# Nanobody mutations at the surface of an archaeal glutaredoxin

## The starting interface

The target is a glutaredoxin from a Candidatus Woesearchaeota archaeon. All structures and binding outcomes here come from computation, not measurement.

Target sequence: MVHNITLYQFEDCPFCAKVRAKLEELNLEYEKVNVSRDREDETRVVLREKSNVSTVPVIDIDGEFIGDSDPIIQKLESMG

Starting nanobody: QVQLVESGGGLVQAGGSLRLSCVVSGSFTGVLRRGWYRQAPGKQRELVAAILPNLGSVYVDSVKGRFTISKDNAKKTVYLQMNSLKPEDTADYFCNLKLNDSSNEDVWGQGTQVTVSS

A model of the two together, with the target as the first chain:
Amino acid sequence: MVHNITLYQFEDCPFCAKVRAKLEELNLEYEKVNVSRDREDETRVVLREKSNVSTVPVIDIDGEFIGDSDPIIQKLESMG
Amino acid sequence: QVQLVESGGGLVQAGGSLRLSCVVSGSFTGVLRRGWYRQAPGKQRELVAAILPNLGSVYVDSVKGRFTISKDNAKKTVYLQMNSLKPEDTADYFCNLKLNDSSNEDVWGQGTQVTVSS
């Protein structure tokens, strides 16, 4: 089963690293997008509107936006 | 290195249309944002429109319904279709890419002037 997955993240964020590790463990292909640390950047504003969280990581799985690493990992495990 | 070249600006009557083009050259690994910005004399540069990969397009309120940003990946070109132009749209228009690399580098074109006369 092929999913369209995008991870919005910082490279040096420990919670983002947890999500990346889970994606790799489950052999799920994804696009990694580095976002601005400025929470008023256009991408950050849109992510907050879609996910209802203001932080990273945020994942987009087939159009469903999920924030916070623990809910993300729970969702990924249900897919694998 | 990445370079941007804008074209399509000029003098137009209020109510008219222009199509701006931005040809992208060079190599890069990914893009966080493709955008058009504008700067009128004595004012700060402001976002006009942007394509946010996987998140859609955004517009400043003053141009919603009149301007459309689009891209053609085969031609490495970003477009801004500008309809129903008003004198307040008069500005230098700049193409921008924000790169998806460790620095999140902004790359800017040199601009193309749009002048809307009443």

Residues are numbered sequentially along each chain, not by an antibody scheme. In CDR1, binder L32 rests on target N34, and binder R33 forms salt bridges with target D41 and E42. Framework L47 of the binder also lies against that glutamate.

In CDR2, binder L52 covers target E42 and V46, and binder N54 hydrogen-bonds to target E31. Binder L55 sits between the target's helix (V46, L47, K50) and sheet (Y8, F65). From CDR3, binder N100 hydrogen-bonds to the backbone of target N34.

Each round mutates the parent sequence, the best design up to that point, and is compared with it.

## CDR2 and the neighboring loops

Round 1 introduces N54I and D101G, and the variant is predicted to bind worse. It has no reliable pose. Isoleucine cannot keep the hydrogen bond from binder N54 to target E31, and glycine may loosen CDR3 where binder D101 grazes target N34. Either could contribute, and neither is kept.

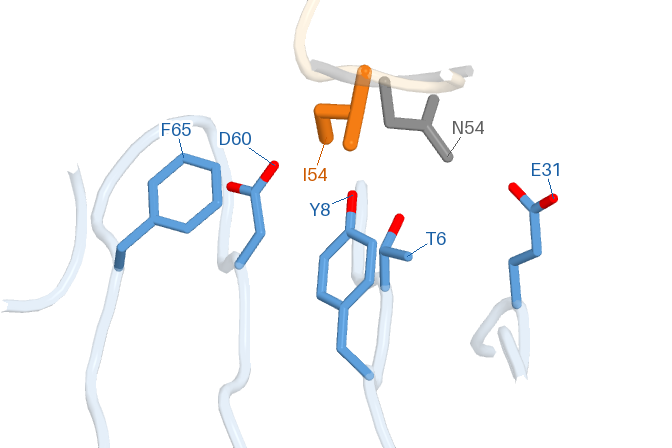
N54I is overlaid on the parent pose near target T6, Y8 and E31, with the old side chain gray, the new one orange and target residues blue. In every panel, a dashed line is a polar contact in that particular model; the text follows the consensus of the predictions, so the two can differ.

In round 2, L32I and L55I make predicted binding much weaker. The parent's leucines rest on target N34 and between helix and sheet, respectively, whereas the variant cannot be placed with confidence. Isoleucine branches closer to the backbone, so shape may matter as much as hydrophobicity at one or both sites.

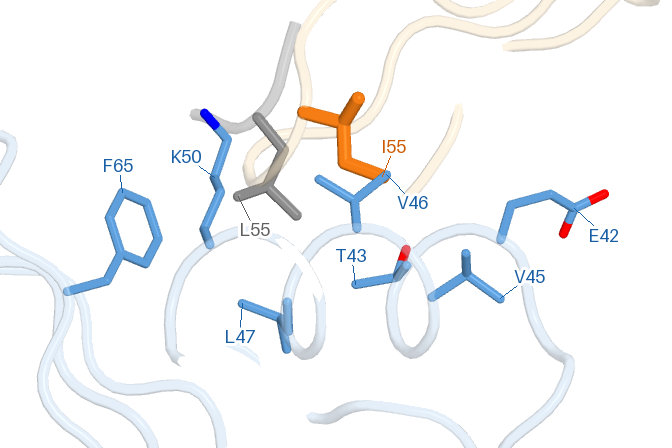
L55I is overlaid on the parent pose beside target V46, L47, K50 and F65.

Round 3 combines R33P, P53R and L55I, and ranks lower. The pose is again uncertain. Proline cannot form the salt bridges of binder R33 to target D41 and E42, and L55 is altered once more. These changes obscure any effect of replacing binder P53, which only brushes target Y8.

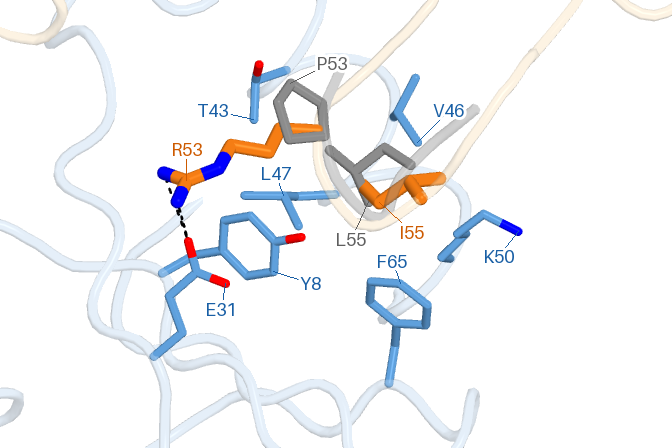
L55I and P53R are shown with target Y8, E31, V46 and F65.

With P53R, N54H and S102P in round 4, the modelled interface improves. Binder R53 trades proline's marginal contact for a salt bridge to target E31, while binder H54 keeps the hydrogen bond to that glutamate and adds packing. Binder P102 reaches target E11, where serine had no lasting contact.

Elsewhere, binder N104 gains a hydrogen bond to the backbone of target N34, and binder L32 loses its packing there. Fuller engagement of the acidic E31 is a plausible benefit, although no mutation is isolated. All three enter the parent sequence.

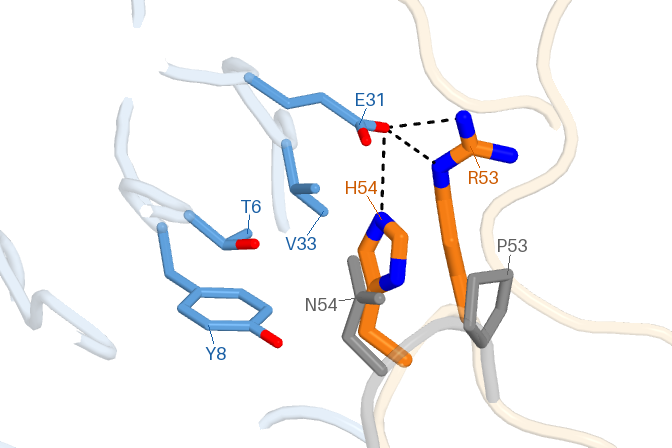
N54H and P53R are shown with target T6, Y8, E31 and V33.

## CDR1 and CDR3 at the target's strand

Round 5 brings R34E and D101T, and predicted binding is stronger. Binder position 34 makes no persistent contact before or after, and position 101 still only grazes target N34. Binder N100 gains a hydrogen bond to the backbone of target K32, while binder N104 loses packing on target S36. The mutated residues' own contacts do not explain the gain, which may be indirect. Both mutations carry forward.

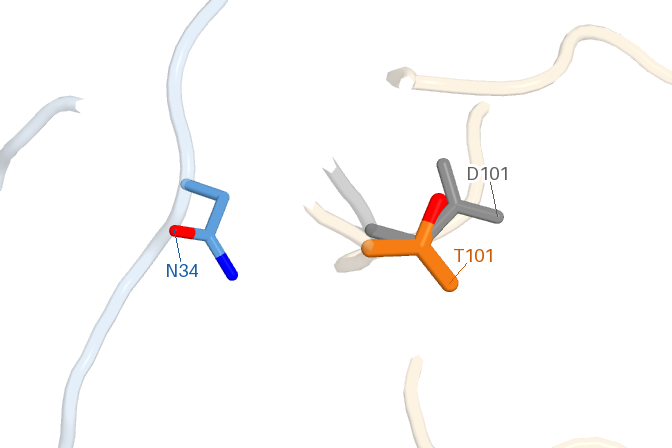
D101T is shown beside target N34.

K98P, alone in round 6, ranks lower. The faint contact of binder K98 with target D41 disappears. Losing a positive charge near this acidic residue, or constraining the base of CDR3 with proline, could be responsible.

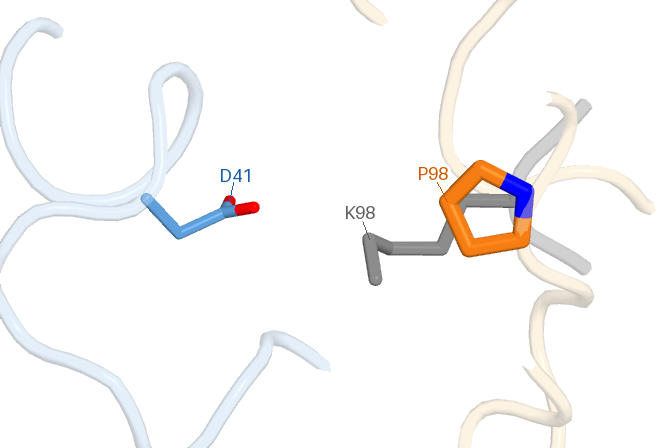
K98P is shown near target D41.

In round 7, the L32V variant is predicted to bind better. Binder L32 only skims target V33, N34, V35 and T43, whereas valine packs against target V33. Binder N104 also gains packing on target V35. The shorter side chain appears to seat better on the strand, and it joins the parent sequence.

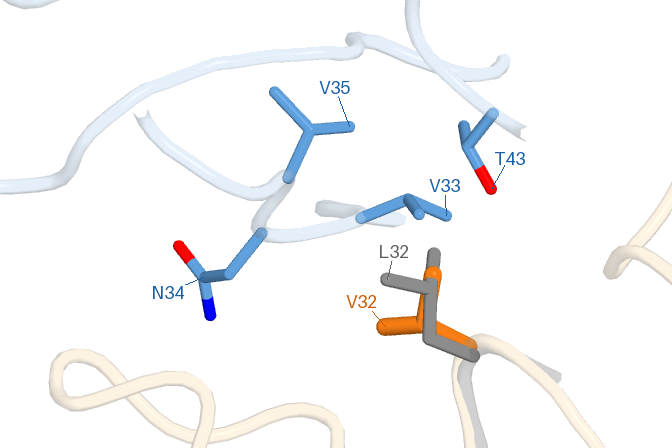
L32V is shown with target V33, N34, V35 and T43.

## The target's loops and helix

Round 8 tests L52I, P102I and N104Y, and the modelled interface deteriorates. Binder position 52 shifts from target E42 and V46 to T43, which also gains a hydrogen bond from binder R33. Binder I102 still meets target E11. Binder Y104 packs along target N34, V35 and S36 but lacks asparagine's backbone hydrogen bonds. The individual costs cannot be separated, and the parent sequence stands.

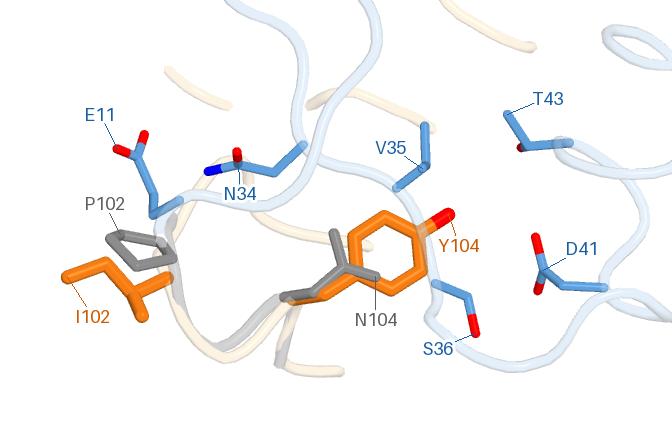
N104Y and P102I are shown with target E11, N34, V35 and S36.

N104M in round 9 leaves predicted binding about the same. Methionine also replaces the hydrogen bonds to the backbone of target N34 and S36 with packing along that segment. Those bonds therefore seem replaceable, and their loss alone is unlikely to explain round 8. The parent sequence retains N104.

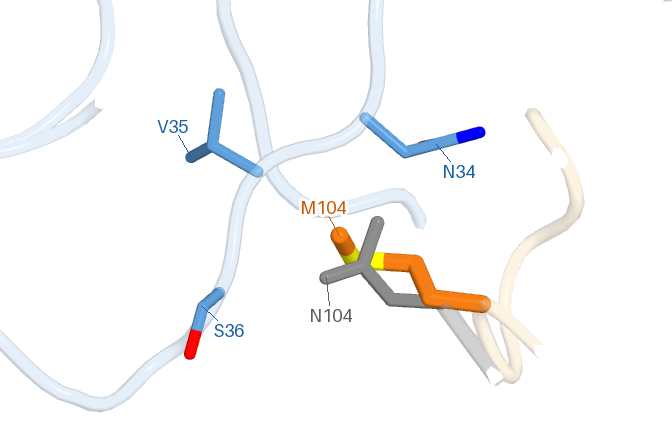
N104M is shown against target N34, V35 and S36.

## Contacts across the strand and helix

Round 10 combines L52T, N100W and T101S, and ranks far lower. No dependable pose emerges. Threonine offers less nonpolar surface than binder L52 for target E42 and V46. Tryptophan is bulky and lacks the amide of binder N100, a residue that hydrogen-bonds to target K32 and N34. Both are likelier causes than trimming the peripheral binder T101.

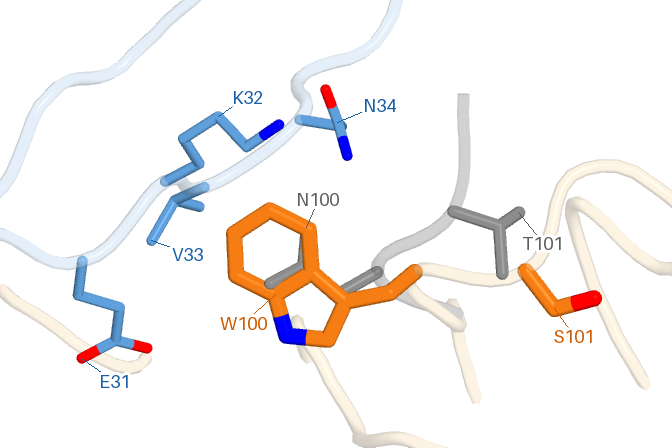
N100W and T101S are overlaid on the parent pose along target E31 to N34.

The round 11 variant, with R33Y, H54S and N100R, is predicted to bind much worse. Its placement is unresolved. Tyrosine removes the charge that pairs with target D41 and E42, and serine lacks the ring that meets target T6 and E31. Arginine may be too long to reproduce the hydrogen bonds of binder N100 to the strand.

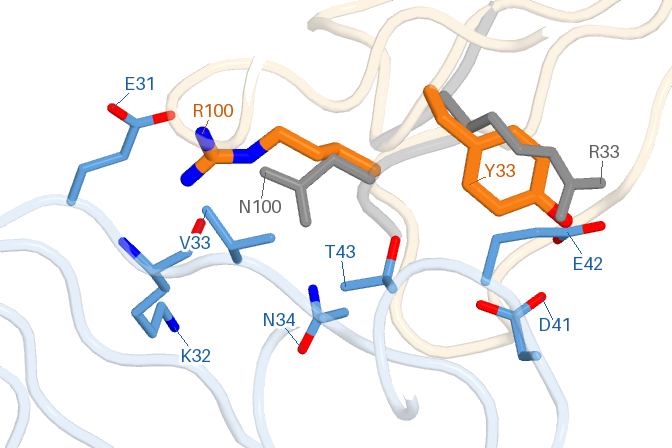
R33Y and N100R are overlaid on the parent pose with target K32, N34, D41 and E42.

With V32L, L52F and L55A in round 12, predicted binding is far weaker. No pose is well supported. Binder position 32 reverts to the less favored leucine, phenylalanine may crowd target E42 and V46, and alanine would leave most of the space occupied by binder L55 empty.

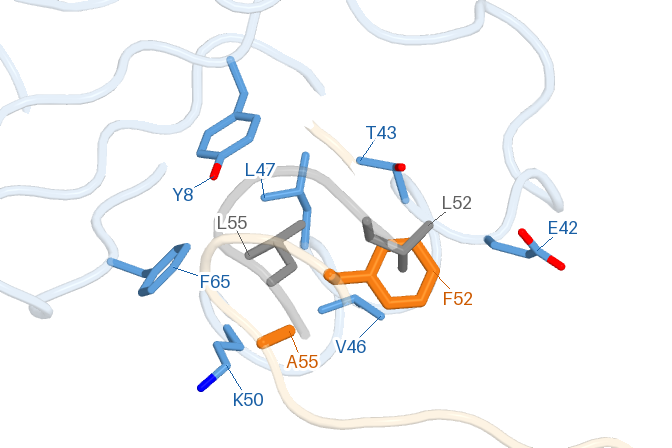
L55A and L52F are shown with target Y8, E42, V46, L47 and F65.

Round 13 isolates L55Y, and the modelled interface deteriorates sharply. Tyrosine keeps contact with target V46 and K50 but loses target Y8, L47 and F65. New packing of binder V32 on target T43 does not compensate. The large, polar-tipped ring apparently fits poorly in this mostly hydrophobic pocket.

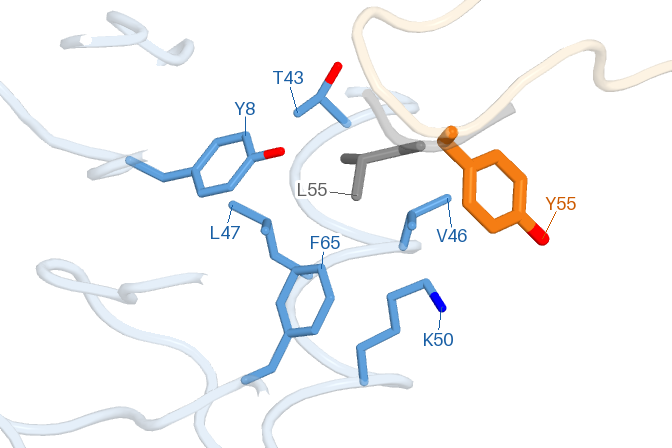
L55Y is shown with target Y8, V46, L47, K50 and F65.

Round 14 applies V32L, V58R and N100Q, and the design ranks much lower. Binder R58 goes from valine's packing on target E42 to salt bridges with E42 and E49, plus contact with V46. However, binder L32 again only skims the target. Binder Q100 keeps the bond to the backbone of target K32 and packs on V33, but loses the bonds to N34.

Binder H54, P102 and N104 also lose packing on target T6, E11 and V35, respectively. The new charge pairs do not appear to offset this looser fit.

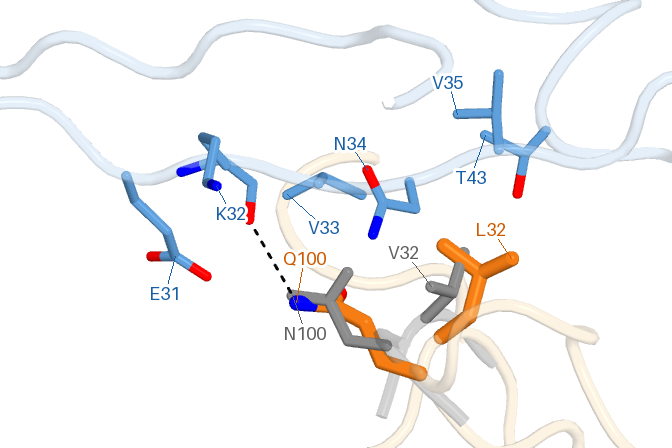
N100Q and V32L are shown with target K32, V33, N34 and T43.

## The interface margins

V58L in round 15 ranks about level with the parent sequence. Leucine rests on target E42 just as valine does, so the added carbon seems to bring little. V58 stays.

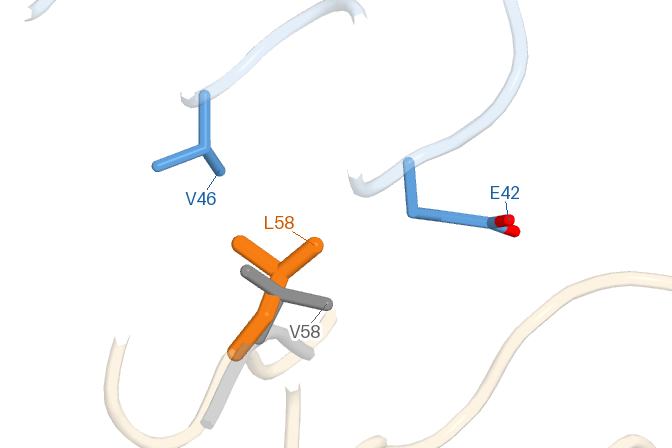
V58L is shown beside target E42 and V46.

Round 16 introduces T101S, P102N and N104Q, which together are predicted to bind worse. Binder S101 still grazes target N34, and binder N102 still packs on target E11. Binder Q104 adds packing on target N34 and hydrogen-bonds to the backbone of V35 and S36, rather than N34 and S36. These similar contacts do not explain the decline, although losing proline may make CDR3 more flexible.

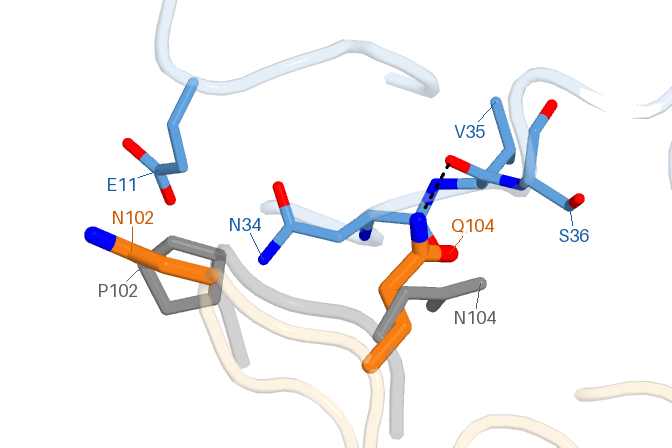
N104Q and P102N are shown with target E11, N34, V35 and S36.

## The final design

The best design is the parent sequence from round 7, carrying L32V, R34E, P53R, N54H, D101T and S102P. It ranks far above the starting nanobody, and its interface is predicted with confidence.

Final sequence: QVQLVESGGGLVQAGGSLRLSCVVSGSFTGVVREGWYRQAPGKQRELVAAILRHLGSVYVDSVKGRFTISKDNAKKTVYLQMNSLKPEDTADYFCNLKLNTPSNEDVWGQGTQVTVSS

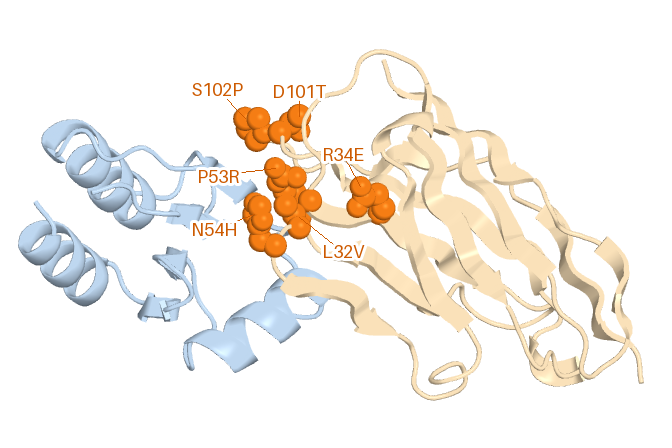
The final complex is shown with the target pale blue, the binder pale orange and side chains that differ from the start as orange spheres.

## What the target wants from a binder

The predictions favor leucine at binder position 55, filling the pocket of target Y8, V46, L47, K50 and F65, with binder L52 beside it on the helix. They also favor cationic or hydrogen-bonding partners for the acidic patches: binder R33 for target D41 and E42, binder Y37 for E42, and binder R53 and H54 for E31.

Along the target's strand, the preferred fit has a compact valine at binder position 32 against target V33, and asparagine at 100 bonding to the backbone of target K32 and N34. Binder P102 covers target E11. Position 58 accepts valine or leucine, and 104 accepts asparagine or methionine.

Single mutations argue against tyrosine at binder position 55, leucine at 32 and proline at 98. Replacing R33, L52 or N100 also accompanies weaker predicted binding, though only in combination with other mutations. Added salt bridges do not appear to rescue a design that loses its close fit along the strand.